A binder for this site on the bacterial glycine cleavage system protein H has to solve a mixed chemical problem. The surface, built from strands and adjoining loops, sets a patch of hydrophobic side chains among acidic and basic ones, so covering the patch also means accommodating the charges around it. The structures and outcomes described here were all computed, and none has been tested at the bench.

The target sequence was: MSNIEQYVEIEDCWVGQCGQEFYVGLLPSTIEKIGNVTFVDRIPIGKILSKGAIIGILETSKLGDWPLKSPVNALVLAFNDKLNKNPALCIACDMDENWIVKCRVQGISVISDLGEARTR

The starting design, a 71-residue helical minibinder, was: SEEARRYLRKIKIYIDDGSLELAADYIEYVLDYLDEQARRGEGDPEDAEELREALEMVREYVEYLIRRAAA

Here is the predicted structure of the unmutated complex.
């Protein structure tokens, strides 16, 4: 269980910090754009991804196969395994449940360096 | 099969984006998944073999594109 208190909005995503780890999920505006998510492909663990690189591909009701692009320079640590059997969690309202990936952000140790921090 | 078409569509998305290394990684992920299904006796073995053969051809093509881009 994550304990995310603050997040920033970057492109299509929110990015929240818990300790030295960052969580990435979909913003409500993104959810309105793509609709329901019926499948989330596996995202490679241990990969270093530049900002803008495809982090995964979602099957969505409004836009079909929709490439989710990384909002940050990321070292991917984990995929939310609950999405394997319940991809609709991507569009839930709870950041503890709806995150897609957990990562370290290259060169960044505090969320305020990513942008304007917001409170959950 | 429908599942095969879904994988191939996504590989094409990576390639069209110019993300050739990620395309290669995704292909390996699907091949590993097919190996695991076979170990468990899951799925239709003929469909799995057809998909594996297609993925191996696409892997060779992606590797060619990577080498060409590096030259």
């Amino acid at each position: 269980m994550s304990n995310i208190e603050q997040y920033v909005e970057i492109e299509d995503c929110w990015v929240g910090q818990c300790g030295q780890e960052f969580y990435v999920g979909l913003l409500p505006s993104t959810i309105e754009k793509i609709g329901n998510v019926t499948f989330v492909d596996r995202i490679p663990i241990g990969k270093i991804l530049s900002k803008g690189a495809i982090i995964g591909i979602l099957e969505t009701s409004k836009l079909g196969d929709w490439p989710l692009k990384s909002p940050v320079n990321a070292l991917v640590l984990a995929f939310n395994d609950k999405l394997n059997k319940n991809p609709a969690l991507c569009i839930a309202c709870d950041m503890d449940e709806n995150w897609i990936v957990k990562c370290r952000v290259q060169g960044i140790s505090v969320i305020s360096d990513l942008g304007e921090a917001r409170t959950r | 099969s429908e599942e095969a078409r879904r994988y191939l569509r996504k590989i094409k998305i990576y390639i069209d984006d110019g993300s050739l290394e990620l395309a290669a990684d995704y292909i390996e992920y699907v091949l590993d998944y097919l190996d695991e299904q076979a170990r468990r006796g899951e799925g239709d073995p003929e469909d799995a073999e057809e998909l594996r053969e297609a993925l191996e051809m696409v892997r060779e093509y992606v590797e060619y594109l990577i080498r060409r881009a590096a030259a």

At the start, the binder's first helix laid I13 against target I57 and D65, and Y14 against target I54 and I57. Salt bridges ran from binder R6 to target E59, from R9 to D65, from K10 to D41 and E59, and from D17 to K69. On the second helix, binder L22 touched target L49, D25 paired with K47, Y26 hydrogen-bonded to D41, and Y29 rested on R42. Every mutation below is in the binder.

## Design 1

R6→Y + L22→A + A54→I gave a better predicted binder than the starting design. On the first helix, Y6 replaced the arginine's salt bridge to target E59 with a hydrogen bond. On the second, A22 gave up the leucine's contact with target L49 and only grazed I54. Binder position 54, on the third helix, had no lasting contact before or after.

Nearby, binder K10 gained a salt bridge to target D65 while packing less against D41 and E59, and binder D25 added a salt bridge to target R42. These new pairings may have helped, but no single mutation can be credited. All three were carried forward.

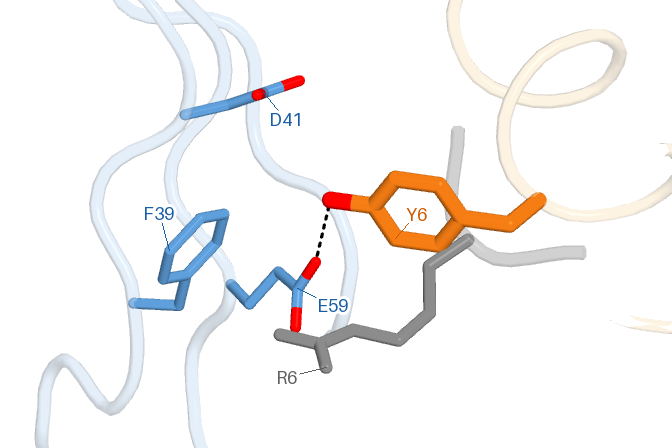
R6→Y beside target F39, D41 and E59, with the old side chain in gray, the new one in orange and target residues in blue. In every panel, a dashed line is a polar contact in that particular model; some don't hold up in repeat predictions, and the text doesn't count them.

## Design 2

With Y6→R + K10→H + A24→L, computed binding went up over design 1. The restored R6 recovered its salt bridge to target E59 and lay against F39. K10 had packed against target I57 and D65 and formed salt bridges to E59 and D65. H10 instead nestled among F39, D41, I57 and E59, hydrogen-bonding to D41 and E59. Binder R9 also picked up a salt bridge to E59, and Y26 touched target R42. Position 24, on the second helix, stayed out of the interface.

An imidazole offers both a flat face for hydrophobic neighbors and nitrogens for hydrogen bonding, which plausibly suits this mixed spot, though its effect was not isolated. This became the best design so far, with all three mutations kept.

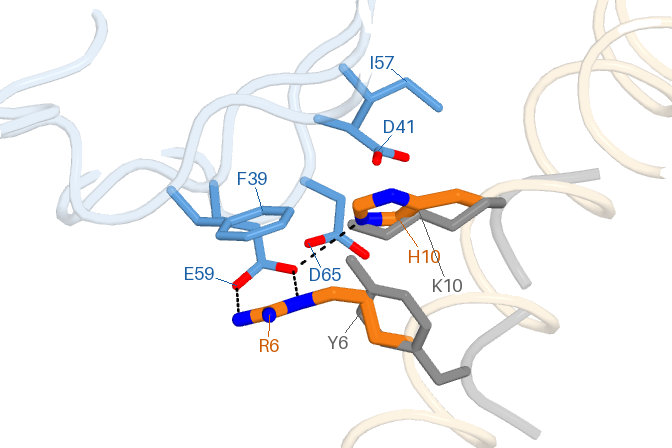
K10→H and Y6→R with target F39, D41, I57, E59 and D65.

## Design 3

R5→E + Y33→R left predicted binding about the same as in design 2. Neither position, on the first and second helices respectively, touched the target consistently with either side chain. That probably explains why even a charge reversal was tolerated. The mutations were not kept.

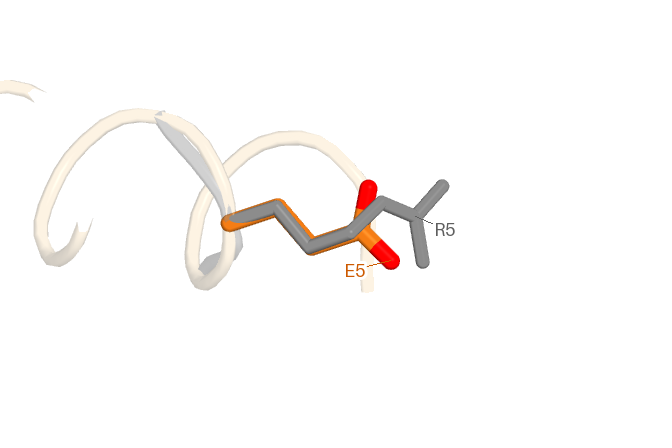
R5→E, with no target residue near enough to draw.

## Design 4

R6→K + I13→M was predicted to diminish binding sharply relative to design 2. No reliable bound arrangement emerged, so only the old contacts can guide us. R6 had engaged target F39 and E59, while I13 had sat against I57, D65 and P67. Lysine keeps the charge but lacks arginine's flat guanidinium, and methionine trades a compact, branched shape for a flexible one. Either could have loosened the fit, and design 2 stood.

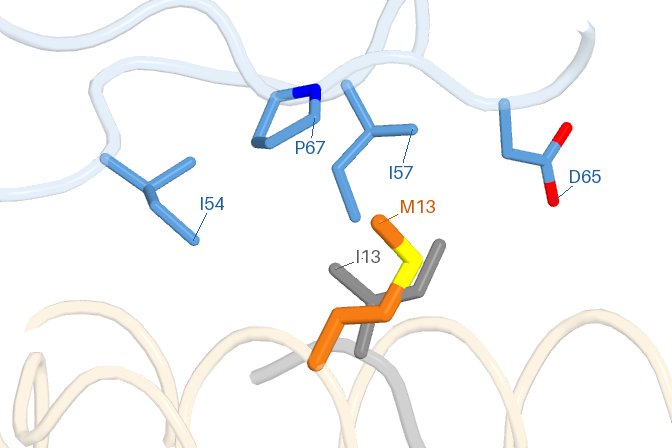
I13→M with target I54, I57, D65 and P67.

## Design 5

E56→Y + V58→I produced a predicted gain over design 2. Both positions lie on the third helix, and neither made a persistent contact with the target before or after, so the interface does not explain the result. An effect on the binder's own helical packing is conceivable but unproven. Both mutations were retained in what was now the best design so far.

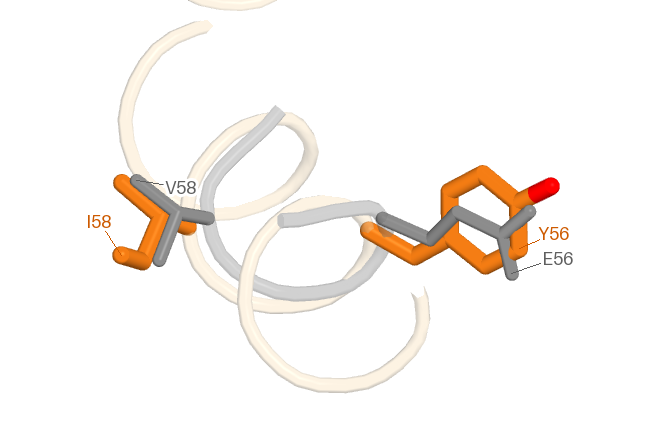
E56→Y and V58→I, with no target residue within drawing range.

## Design 6

D32→E + P45→E + M57→L made a poorer predicted binder than design 5. Position 32 is on the second helix and the others are on the third, all without stable target contacts in either design. The contacts therefore offer no reason for the decline, and the mutations were dropped.

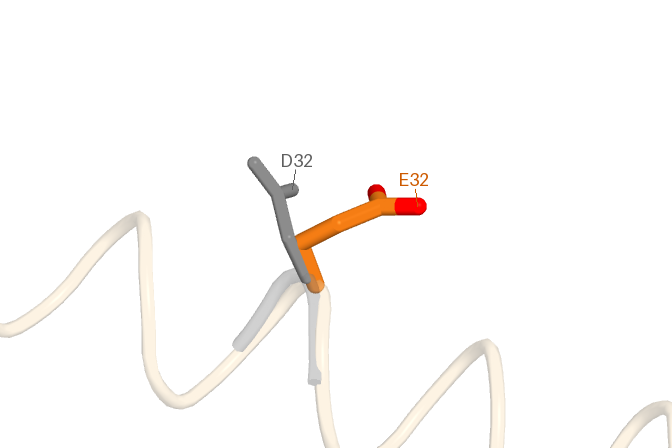
D32→E, with no target residue close enough to show.

## Design 7

Computed binding fell steeply from design 5 with I13→H + D17→N, and the binder could no longer be placed with confidence. Histidine put a polar ring where I13 had covered target I57 and P67. Asparagine kept roughly the size of D17, which had lain against target I54 at the end of the first helix, but removed the charge that paired with K69. Hydrophobic packing and an ion pair were thus at risk together, and their shares cannot be separated.

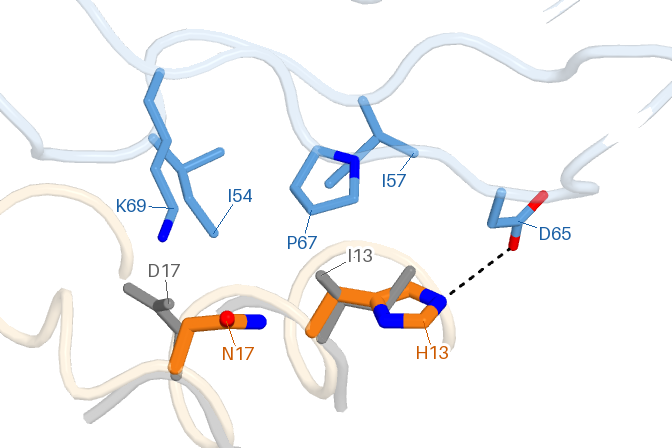
I13→H and D17→N with target I54, I57, D65, P67 and K69.

## Design 8

R9→L + D17→R + D25→L brought a large predicted loss against design 5, with no trustworthy model of the complex. Each original residue had faced opposite charge on the target: R9 at E59 and D65, D17 at K69, and D25 at R42 and K47. Leucine cannot form such salt bridges, and R17 would bring a positive charge toward K69. A breakdown of charge complementarity is the likely reading.

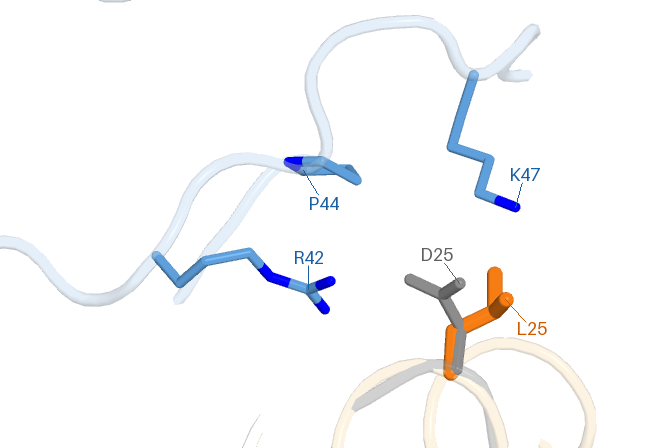
D25→L, laid onto the earlier design's pose, with target R42, P44 and K47.

## Design 9

R6→K + R9→E + H10→F was a much poorer predicted binder than design 5, and its position on the target was uncertain. All three original residues on the first helix had converged on target E59. E9 would present an acid to E59 and D65, F10 could not make histidine's hydrogen bonds to D41 and E59, and K6 changed the shape of the remaining cation. The acidic cluster was probably left short of partners.

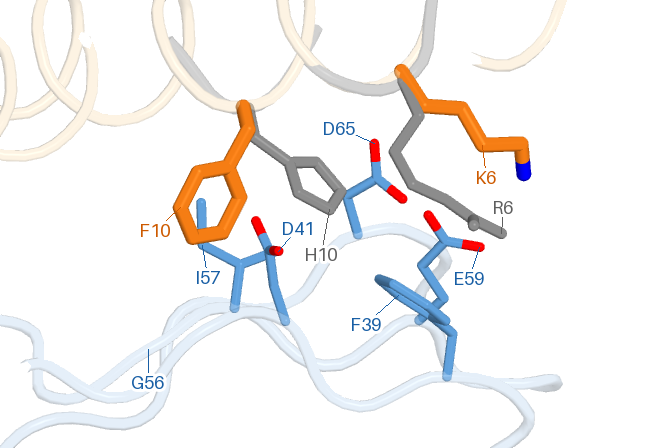
H10→F and R6→K, superimposed on the earlier design's pose, with target F39, D41, G56, I57, E59 and D65.

## Design 10

For H10→F + D17→F + S19→L, computed binding dropped far below that of design 5, and no dependable binding mode was found. H10 had hydrogen-bonded to target D41 and E59, D17 had paired with K69, and S19, in the loop after the first helix, had just brushed I54. The replacements are all hydrophobic, and any added burial apparently could not make up for leaving those charges unanswered.

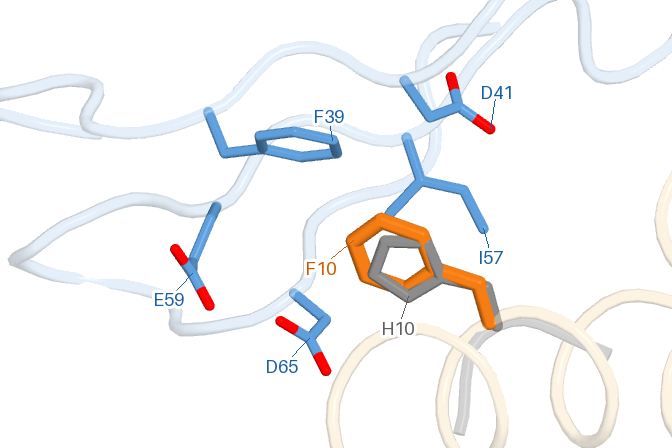
H10→F among target F39, D41, I57, E59 and D65.

## Design 11

E2→R + I13→N + Y29→E was predicted to weaken binding greatly compared with design 5. Position 2 remained clear of the target. N13 still touched target I57 and hydrogen-bonded to D65, but lost P67. E29 left target R42, where the tyrosine had rested, to lie against P44 and K47 and form a salt bridge with K47.

Meanwhile binder D25 lost its salt bridges to R42 and K47, H10 stopped packing against D41, and R6 added packing against E59. E29 may simply have taken K47 from D25. New polar contacts seem to have been a poor exchange for the ones displaced.

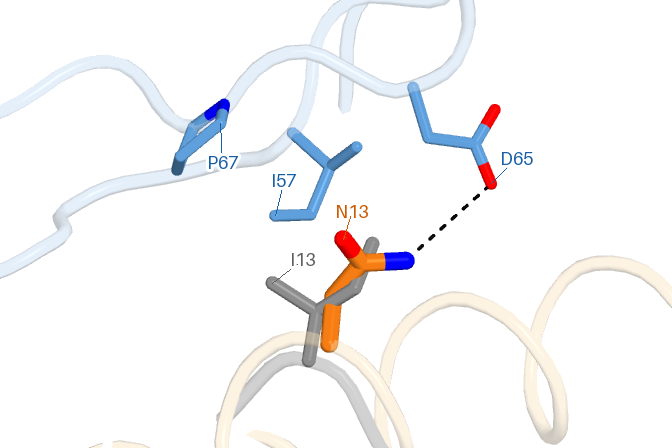
I13→N with target I57, D65 and P67.

## Design 12

A large predicted loss relative to design 5 followed R6→D + D17→E + Y26→I, and the modelled placement was unreliable. D6 would turn the salt bridge with target E59 into a meeting of like charges. E17 kept the charge that faced K69 but on a longer side chain, and I26 lacked the hydroxyl that tyrosine had offered to D41. Any of these could have contributed.

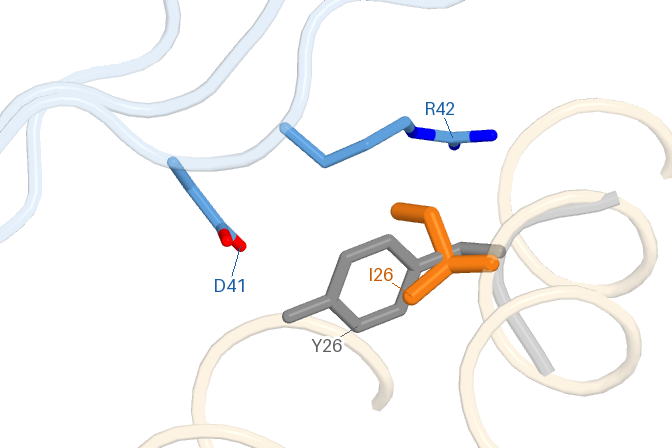
Y26→I, overlaid on the earlier design's pose, with target D41 and R42.

## Design 13

With D25→E + Y26→E + Y29→F, computed binding went down from design 5. All three sit on the second helix. E25 held on to target K47 but not R42. E26 replaced a hydrogen bond and packing against target D41 with a nearby like charge. F29 no longer rested on R42, suggesting that the tyrosine hydroxyl helped maintain that contact.

Binder R6 gained some packing against target E59, and the first helix kept its hold, which may be why the loss was not larger.

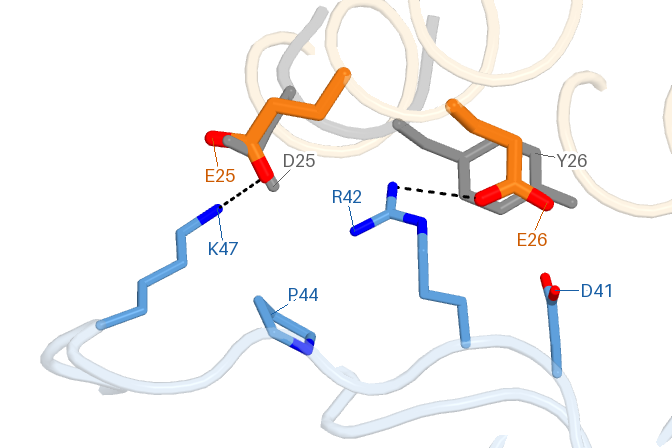
D25→E and Y26→E with target D41, R42, P44 and K47.

## Design 14

D17→W + S19→I was predicted to diminish binding severely against design 5, leaving no convincing bound orientation. S19 had made only glancing contact with target I54, whereas D17 had both packed there and paired with K69. Tryptophan removes that charge and demands much more room. Loss of the aspartate is the natural suspect, although a branched residue in the loop might also have hurt.

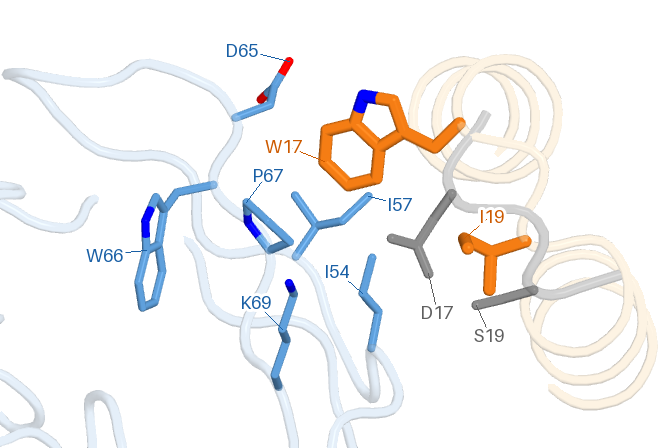
D17→W and S19→I with target I54, I57, D65, W66, P67 and K69.

## Design 15

R9→Y + H10→Y yielded a far poorer predicted binder than design 5, with no well-defined docking position. Tyrosine can donate a hydrogen bond, but at position 9 it cannot reproduce arginine's salt bridges to target E59 and D65. At position 10 its hydroxyl lies well beyond the histidine nitrogens that served D41 and E59. This site probably needs donors at the right distance as well as positive charge.

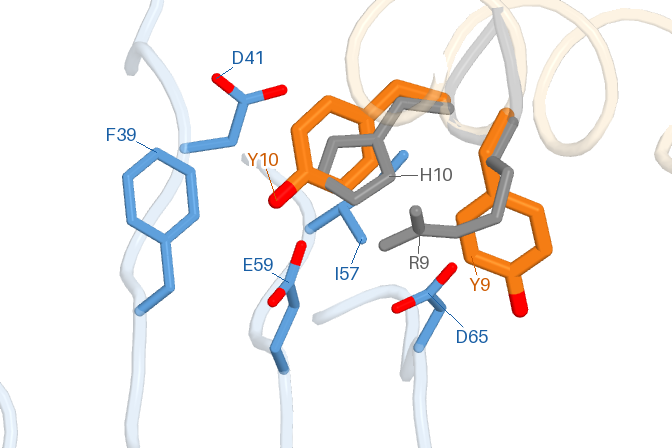
H10→Y and R9→Y, placed on the earlier design's pose, with target F39, D41, I57, E59 and D65.

## Design 16

H10→F + I13→T + Y29→F caused a steep predicted loss from design 5. F10 packed against all of histidine's target neighbors and D65 besides, but made no hydrogen bonds to D41 or E59. The smaller T13 kept target I57 and P67 while losing D65. F29 again let go of target R42, as did binder D25.

Phenylalanine evidently could occupy the histidine site, but covering carboxylates without hydrogen-bonding to them is usually costly. That may account for part of the loss.

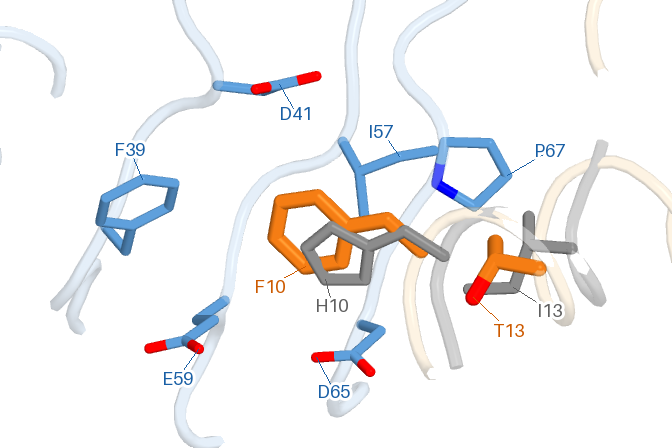
H10→F and I13→T with target F39, D41, I57, E59, D65 and P67.

## Design 17

After R6→K + D17→E, computed binding was far lower than in design 5. K6 still lay against target F39 but lost the salt bridge to E59. E17 kept target I54 and K69 and added P67. Binder S19 settled against I54, and D25 packed against K47 but lost its salt bridge to R42.

Both mutations preserved charge, so geometry is the likelier cause. The missing E59 bridge need not be the whole story, since design 1 improved without one at position 6, albeit with lysine at position 10. The longer E17 may also have shifted the binder.

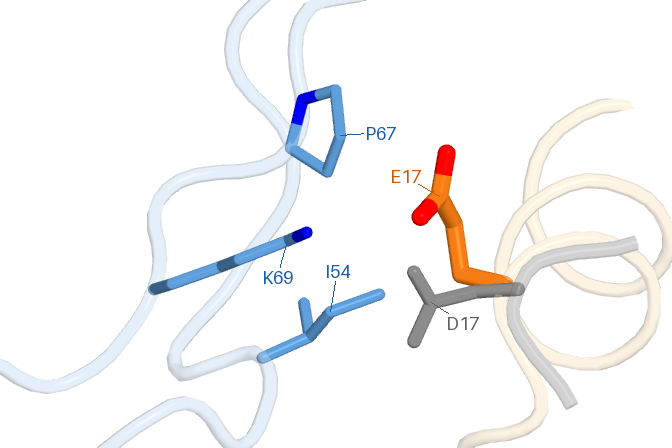
D17→E with target I54, P67 and K69.

## Design 18

H10→N + Y26→F was predicted to cut binding substantially relative to design 5. N10 retained a hydrogen bond to target D41 and contact with I57, but no longer reached F39 or E59. F26 still packed against D41 without the tyrosine's hydrogen bond. The salt bridges from binder R6 to E59 and from D25 to R42 also disappeared. These side chains appear to work as a network, in which small changes disturb neighboring pairs.

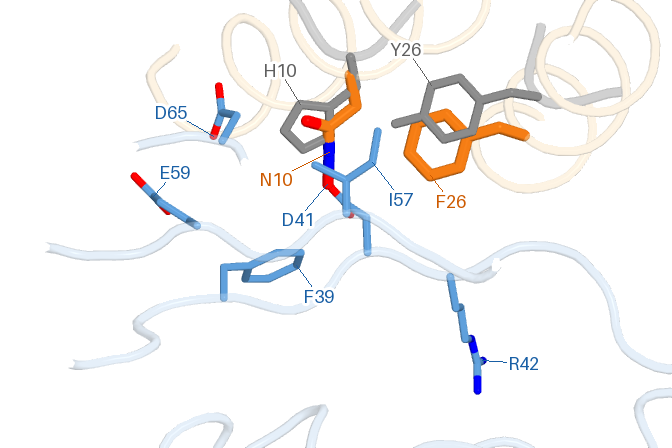
H10→N and Y26→F with target F39, D41, R42, I57, E59 and D65.

## What the target wants

Design 5 was the best overall, a far better predicted binder than the start, with a confidently modelled interface. It carried K10→H + L22→A + A24→L + A54→I + E56→Y + V58→I.

Its sequence was: SEEARRYLRHIKIYIDDGSLEAALDYIEYVLDYLDEQARRGEGDPEDAEELREILYMIREYVEYLIRRAAA

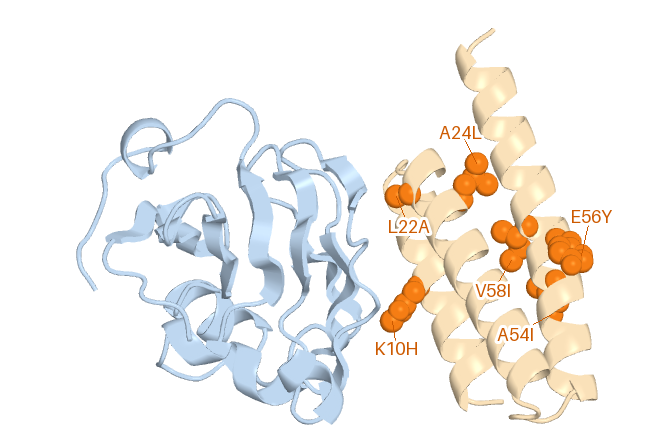
The final complex, with the target in pale blue, the binder in pale orange and side chains that differ from the start as orange spheres.

The predictions favor a first helix that answers the target's acidic cluster with arginines at binder positions 6 and 9 and a histidine at 10, which both packs against F39 and I57 and hydrogen-bonds to D41 and E59. They favor a branched hydrophobic I13 over target I57 and P67, and a short acidic D17 toward K69. Binder Y14 covered target I54 and I57, but was never varied. On the second helix, they favor D25 against target R42 and K47, Y26 with its hydroxyl toward D41, and Y29 on R42.

The predictions argue against placing acids opposite the target's acids, replacing charge-paired residues with hydrophobic ones, making position 13 polar, or assuming that a similar side chain will do. Positions away from the interface accompanied both gains and losses that contacts could not explain. Because mutations always came in groups, these preferences are better supported as a pattern than for any one residue.